# Nanobody design against a Pithovirus DUF4326 domain-containing protein

Target sequence: MEPDRTPQLTFRIIPKPIILGKCQPPTLINLKGQKNILGPELEKGPSNLIYIGRQMYMGGWKLPKSKWYNPYSVKKYGLASAISCYRLHITNNTNLLDSLSELNGKILACWCHPKLCHGDILIELFNLYVVQYLDDTDQ

Starting nanobody, numbered sequentially along the chain: QVQLVESGGGLVQSGDSLRLSCTASGRISRLLILGWYRQAPGKRRELVADIYRSGLLLYADSVKGRFTISRDNTKDTVYLQMNSLKPEDTAVYYCNAYNLRLRQEYWGKGTQVTVSS

The predicted pose of the binder on its target:
């Protein structure tokens, strides 16, 4: 059964994003087969890499569930619905939406790229929310 | 404020085609995400298709290969070309848009599509 998409009648104005320095959209990388190369950086915490997936403790990985994980599985919902519901999940959660600026200049680490996944939606939302919001206010 | 106006619905026979249009009026933002949803009686509203600014397209599995979403940026209009219509496509079709700057979701009033055998 697909998630409920009945109309929502309330809206809130959310604070505009703040980017210090150069605005650079995030990119994606797939973690499969790359534990030796990428695992230490991800597991010790952050530099350019942000894990965006579910909890992963198999295969030697030590990755807690990311706040960016997609709670809508493709197996249960199908790809289009899982992605559409993920978009709503982000946009209806003001903390996540406001955190999109944290993705500036980052490489998002997932398990599915180059297959379409929620990471692609994070990039879309970054461009629509962070990049274009700043462009519109500079006009 | 953005208003969405759908058109193109109607009664058709199985195998026919219809083209739905959705025009956004009022202030229009390049940040709008546009899509089509449908709701059959007694069922939840479900995704039919989304189109993103980048050109990313999403289709529900039930319509993939038969429906095509497209956008005319000069007219602020999104289209849904529906081919090979089936009785299970019978629903009210809603245009949906999301303005990320205002964090507002907009829905049209819907247009009825009825596909008889």
């Amino acid at each position: 059964m697909e998630p409920d998409r009945t109309p929502q009648l309330t809206f809130r104005i959310i604070p505009k994003p703040i980017i210090l320095g150069k605005c650079q959209p995030p990119t994606l990388i797939n973690l499969k087969g790359q534990k030796n190369i990428l695992g230490p950086e991800l597991e010790k915490g952050p530099s350019n890499l942000i894990y965006i997936g579910r909890q992963m403790y198999m295969g030697g990985w030590k990755l807690p569930k990311s706040k960016w994980y997609n709670p809508y599985s493709v197996k249960k919902y199908g790809l289009a619905s899982a992605i559409s519901c993920y978009r709503l999940h982000i946009t209806n959660n003001t903390n996540l939406l406001d955190s999109l600026s944290e993705l500036n200049g980052k490489i998002l680490a997932c398990w599915c790229h180059p297959k379409l996944c929620h990471g692609d939606i994070l990039i879309e939302l970054f461009n629509l929310y962070v990049v274009q919001y700043l462009d519109d206010t500079d006009q | 404020q953005v208003q969405l106006v759908e058109s193109g619905g109607g009664l058709v026979q199985s195998g026919d085609s219809l083209r739905l249009s959705c025009t956004a009026s009022g202030r229009i933002s390049r940040l709008l995400i546009l899509g089509w949803y449908r709701q059959a009686p007694g069922k939840r509203r479900e995704l039919v298709a989304d189109i993103y600014r980048s050109g990313l397209l999403l289709y529900a599995d039930s319509v993939k290969g038969r429906f095509t979403i497209s956008r005319d940026n000069t007219k602020d209009t999104v289209y849904l070309q529906m081919n090979s219509l089936k009785p299970e496509d019978t629903a009210v079709y809603y245009c949906n848009a999301y303005n990320l700057r205002l964090r507002q979701e907009y829905w049209g009033k819907g247009t009825q599509v009825t596909v008889s055998s």

All structures and effects described here are computed predictions, plausible but untested by experiment.

## 1. Y52T + Y98D + R103K

Predicted binding is much weaker than for the starting design, the current lead. There, binder Tyr52 lies against target Arg87, Ile121 and Glu124, and Tyr98 against target Thr91, while Arg103 forms a salt bridge with target Asp98. The variant cannot be placed reliably, perhaps because both aromatic rings are gone.

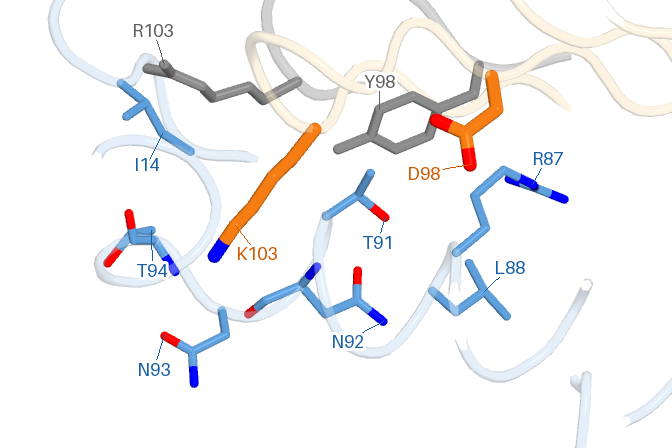
R103K and Y98D on the lead's pose near target Ile14, Arg87 and Thr91, with old side chains gray, new ones orange and target residues blue. These views use one predicted model apiece and draw its polar contacts as dashes; the text goes by what most predictions agree on, which may be fewer bonds.

## 2. R30T + R103G

This pair is expected to reduce affinity sharply, and its position on the target is uncertain. Binder Arg30 in CDR1 and Arg103 in CDR3 normally pair with target Asp136 and Asp98, respectively. Neither threonine nor glycine can form a salt bridge.

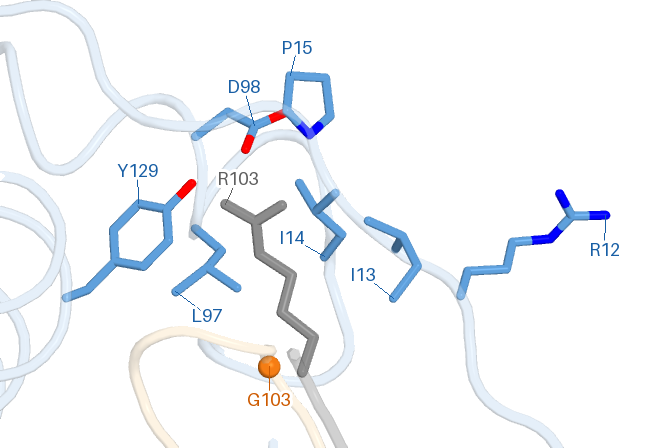
R103G on the lead's pose, with target Ile14, Leu97, Asp98 and Tyr129.

## 3. L100S + E105W

These CDR3 swaps leave predicted binding far weaker, with no dependable structure. In the lead, binder Leu100 nestles among target Thr91, Leu125, Leu128 and Tyr129, a largely hydrophobic patch that probably suits small, polar serine poorly. Tryptophan also gives up the salt bridge from binder Glu105 to target Arg5.

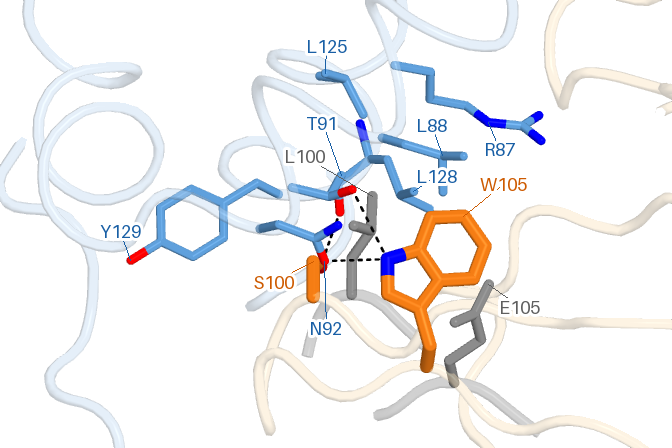
L100S and E105W, with target Arg87, Thr91, Leu125, Leu128 and Tyr129.

## 4. R53W + N96D + E105V

A large drop in predicted affinity follows. The lead's Arg53 rests on target Leu128 and hydrogen-bonds to Gln132, whereas its Asn96 has no consistent partner. Valine at 105 cannot pair with target Arg5. The modelled complex is too uncertain to show which change matters.

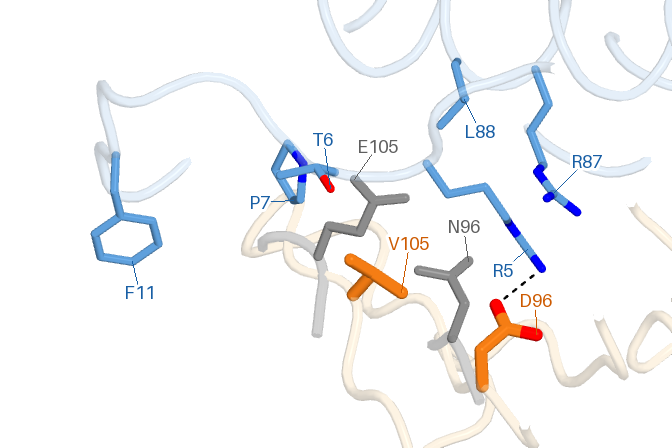
E105V and N96D, with target Arg5, Pro7, Phe11 and Arg87.

## 5. Y52R + R103Y

Predicted binding is far weaker, and no clear binding mode emerges. Replacing binder Tyr52 with arginine would put a positive charge beside target Arg87, a possible source of repulsion. Tyrosine at 103 also lacks the charge that attracts target Asp98.

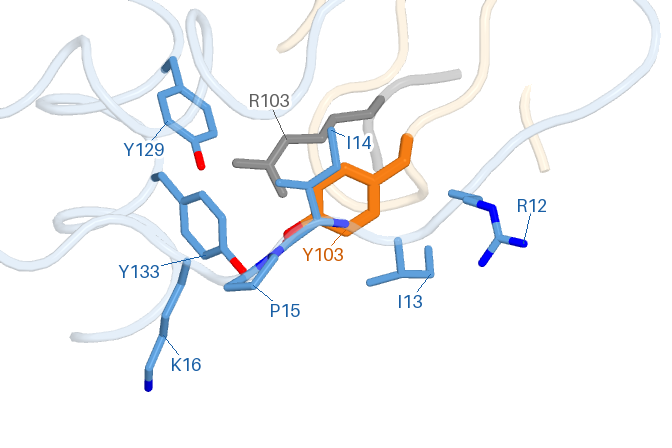
R103Y on the lead's pose, with target Arg12, Ile14, Tyr129 and Tyr133.

## 6. Y52E + R103I + E105Y

This variant is expected to reduce affinity greatly and docks unreliably. Glutamate at binder position 52 might suit target Arg87, but it also neighbors acidic Glu124 and covers Ile121 poorly. Either charge may be a poor substitute for the ring, though the other swaps also remove salt bridges to target Asp98 and Arg5.

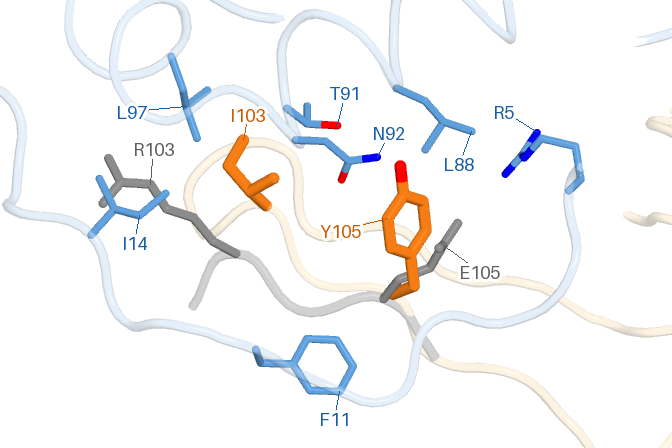
R103I and E105Y on the lead's pose, with target Arg5, Ile14 and Leu97.

## 7. L56Y + Y98N

Predicted affinity falls steeply. The lead's Leu56 in CDR2 fits against target Leu116 and Glu124, where tyrosine may be the wrong shape. Asparagine at binder position 98 offers target Thr91 much less surface than a ring. Without a trustworthy structure, both explanations are tentative.

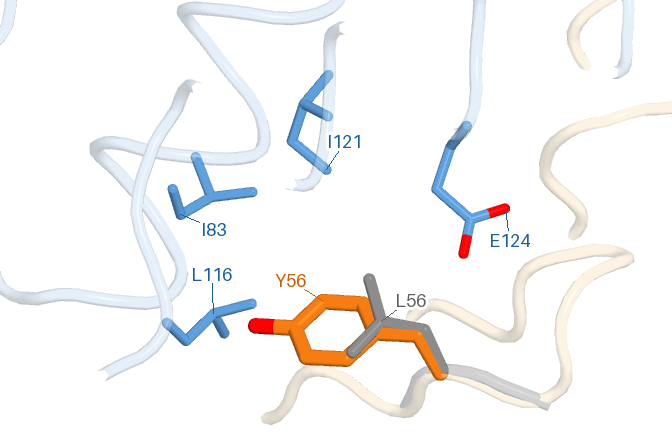
L56Y on the lead's pose, with target Ile83, Leu116, Ile121 and Glu124.

## 8. S54R + Y59S

The two CDR2 swaps make predicted binding much weaker and the placement doubtful. Binder Ser54 hydrogen-bonds to target Glu124 in the lead, while Tyr59 only grazes target Ala80. Arginine complements glutamate in charge, but may be too long to replace serine's close-range bond.

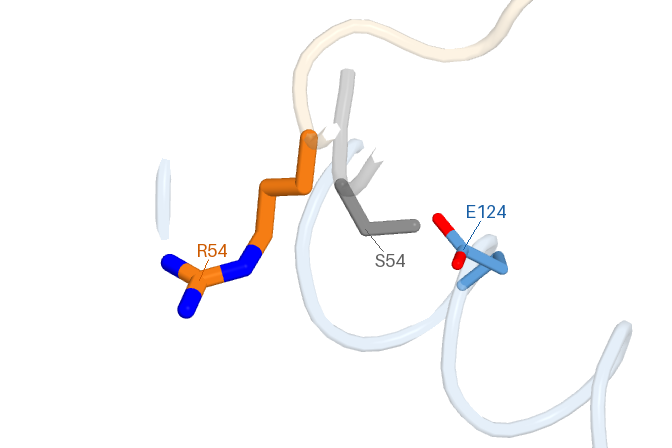
S54R on the lead's pose, with target Glu124.

## 9. D50G + R53L + L100A

Together these are expected to reduce affinity severely, with no settled pose. Glycine cannot keep binder Asp50's salt bridge to target Arg87, and leucine cannot keep Arg53's hydrogen bond to target Gln132. Alanine at 100 is nonpolar but probably too short to fill the patch around target Leu128.

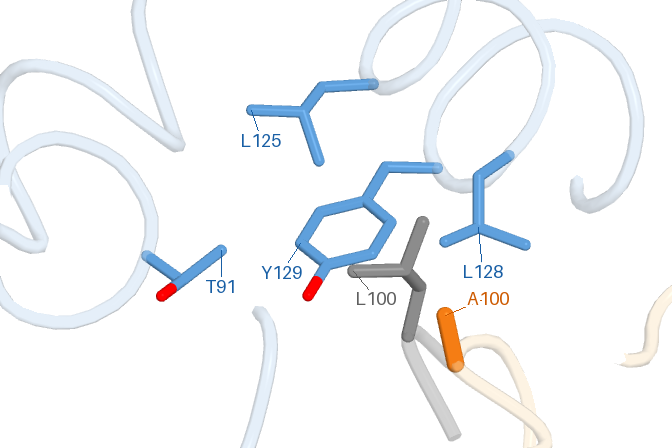
L100A, with target Thr91, Leu125, Leu128 and Tyr129.

## 10. L58A + E105D

Predicted binding is far weaker despite the modest chemical changes. Alanine trims binder Leu58's hydrophobic contact with target Ile83, and aspartate shortens Glu105's reach toward target Arg5. The complex is poorly defined, so neither swap can be singled out.

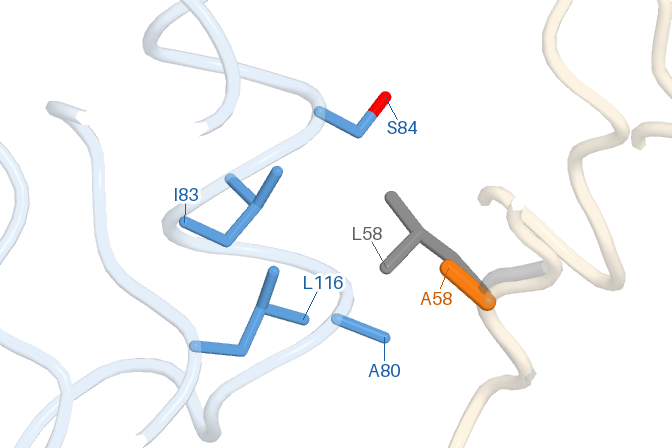
L58A on the lead's pose, with target Ala80, Ile83, Ser84 and Leu116.

## 11. R53H + Y98F + R103H

This combination is expected to enhance affinity greatly and becomes the current lead. Binder His53 stays against target Leu128 and Phe98 against target Thr91, although both lose their predecessors' hydrogen bonds. His103 leaves the old contacts with target Ile14, Leu97, Asp98 and Tyr129, and instead hydrogen-bonds to Asn92 and the Thr91 backbone. Binder Arg101 gains contact with target Gln132.

Keeping a ring at 98 while forming new bonds from CDR3 may explain the gain, but no swap is tested alone. Arg53 and Arg103 are evidently replaceable in this combination.

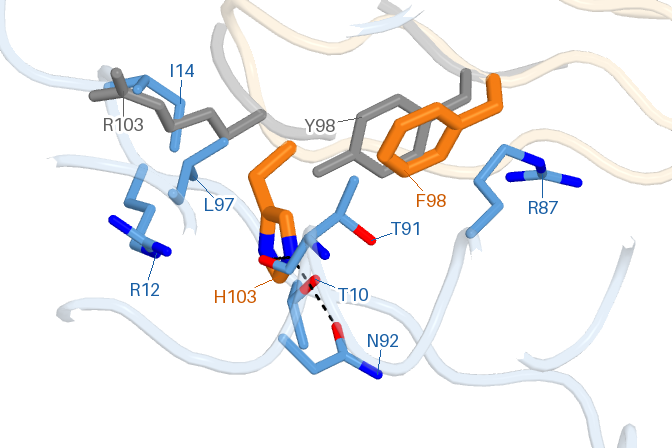
R103H and Y98F, with target Arg12, Arg87, Thr91 and Asn92.

## 12. R27M + L56I + Y59D

Against the new lead, predicted binding is much weaker. Binder position 27 stays clear of the target, and 59 still just brushes Ala80. Ile56 keeps its contact with target Leu116 but loses Glu124, perhaps because it branches closer to the backbone than leucine.

The binder's His53 and Ser54 gain backbone bonds to target Glu124, and Leu58 reaches target Ser84. These apparently fail to offset the loss of Tyr52's bond to target Arg87, Leu100's contact with Thr91 and Arg101's backbone bond to Gln132.

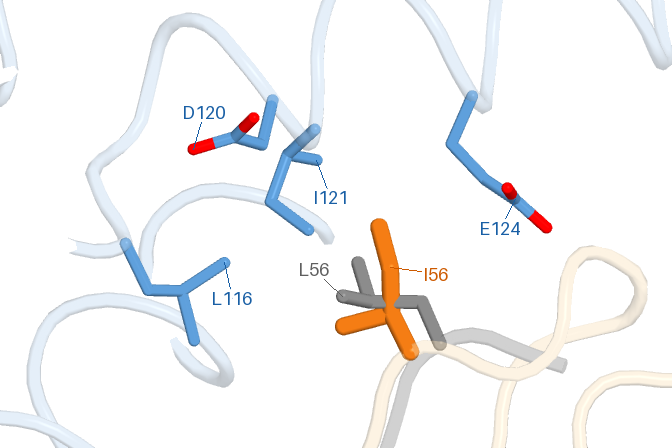
L56I, with target Leu116, Asp120, Ile121 and Glu124.

## 13. L100N + R101S

A large loss of affinity is predicted, and the binding mode becomes uncertain. Asparagine puts a polar group where binder Leu100 meets target Thr91, Leu128 and Tyr129. Serine could keep binder Arg101's backbone bonds to target Ile14 and Gln132, but is probably too short for its side-chain contacts with Gln132.

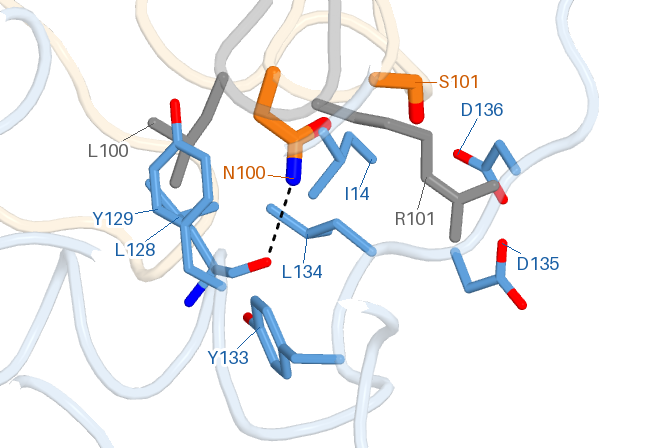
L100N and R101S, with target Ile14, Leu128, Tyr129, Tyr133 and Asp136.

## 14. R30G + L56R

This pair is expected to reduce affinity substantially and yields no convincing complex. Binder Arg30 has no lasting target contact in the current lead, so suspicion falls on Leu56. Arginine there would place a charge against hydrophobic target Leu116, although glycine could also loosen CDR1.

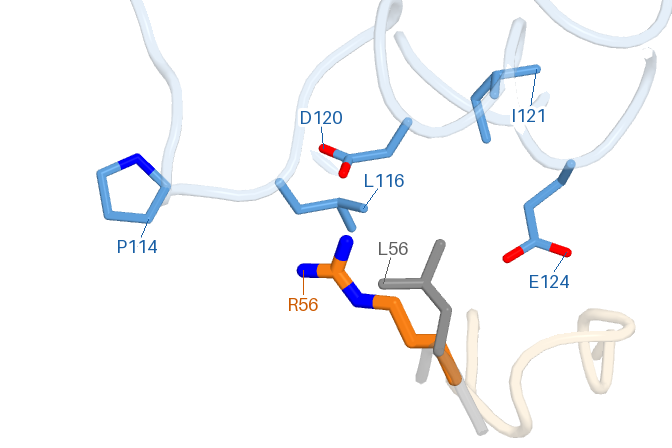
L56R, with target Leu116, Asp120, Ile121 and Glu124.

## 15. N96H + L100W

Predicted binding is stronger, and this variant takes over as the current lead. Binder His96, like the asparagine before it, only skims target Arg87. Trp100 gives up target Thr91 but spreads across Leu128, Tyr129, Gln132 and Tyr133, adding a backbone hydrogen bond to Tyr129. Its broad ring plausibly suits this helical surface, though the swaps are not tested separately.

The nanobody also shifts. Its Leu32 and Phe98 now meet target Arg87, and Glu105 forms a salt bridge with it. Binder Tyr52 loses Arg87, and Ile33 loses target Leu128.

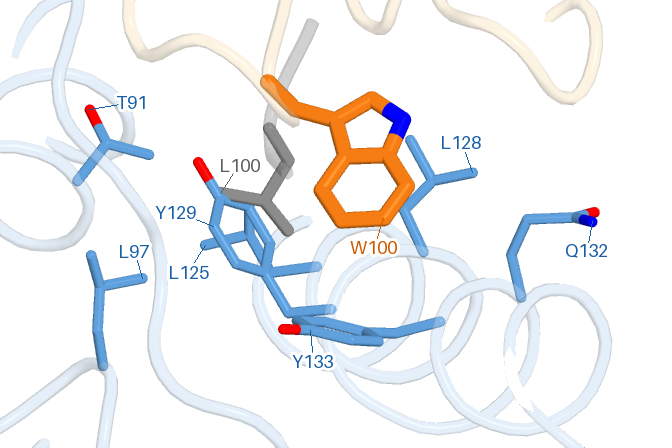
L100W, with target Leu128, Tyr129, Gln132 and Tyr133.

## 16. S54A + L57F

These swaps make predicted binding far weaker, with no reliable placement. Alanine lacks the hydroxyl through which binder Ser54 bonds to target Glu124. That loss is a reasonable explanation, since binder Leu57 makes only glancing contact with target Leu116, but the bulkier phenylalanine could also disturb CDR2.

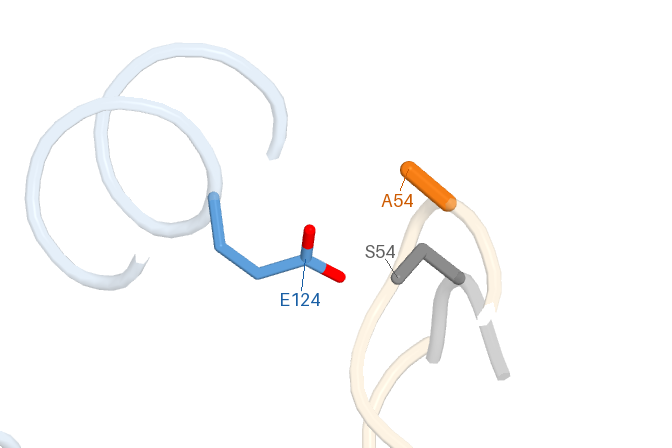
S54A, with target Glu124.

## 17. I33V + E105D

The pair is expected to enhance affinity and becomes the current lead. Both shorter binder side chains retreat from target Arg87, giving up close packing at 33 and the salt bridge at 105. Binder Tyr52 regains Arg87 and Leu32 reaches target Leu125, while Trp100 loses its backbone bond to target Tyr129.

The extra room may let neighbors settle better, but the contacts do not fully explain the gain. E105D also appears in variant 10, so its effect may depend on the swaps around it.

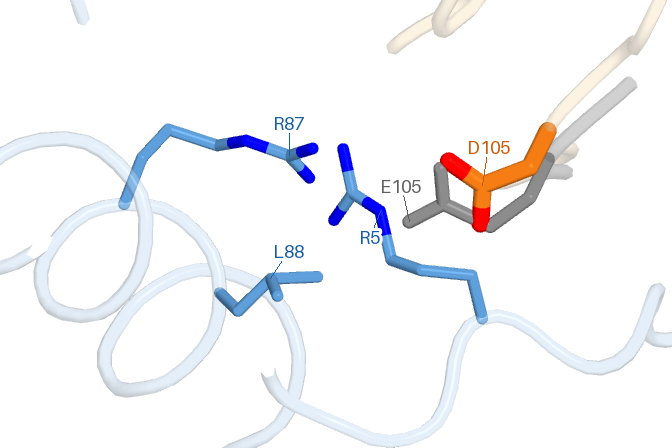
E105D, with target Arg5, Arg87 and Leu88.

## The best design

Variant 17 is the best overall, carrying I33V + R53H + N96H + Y98F + L100W + R103H + E105D. Its interface is modelled with confidence, and its predicted binding is much stronger than the starting design's.

Final sequence: QVQLVESGGGLVQSGDSLRLSCTASGRISRLLVLGWYRQAPGKRRELVADIYHSGLLLYADSVKGRFTISRDNTKDTVYLQMNSLKPEDTAVYYCHAFNWRLHQDYWGKGTQVTVSS

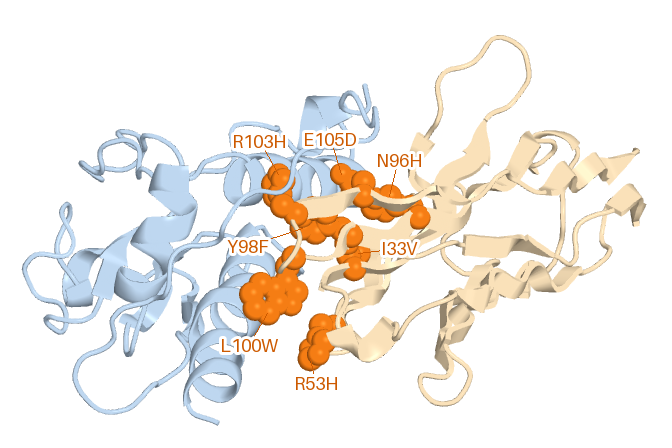
The final complex, with the target pale blue, the binder pale orange and side chains that differ from the start as orange spheres.

## What this target wants

The predictions favor broad hydrophobic and aromatic coverage of the target's helices. In the binder, that means tryptophan at 100 against target Leu128, Tyr129, Gln132 and Tyr133, and rings at 52 and 98 around target Arg87. Leucines at 32, 56 and 58 cover target Leu125, Leu116 and Ile83, respectively, and His53 adds to the coverage of Leu128.

The favored polar contacts join binder Ser54 to target Glu124, Arg101 to target Asp136, and His103 to target Arg12 and Asn92. Shorter side chains at binder positions 33 and 105 suit the final pose.

The predictions argue against small or polar residues at 100, losing the ring at 52 or 98, and replacing Ser54 or Leu56. Preserving every salt bridge appears unnecessary. Because every variant combines swaps, these preferences remain inferences.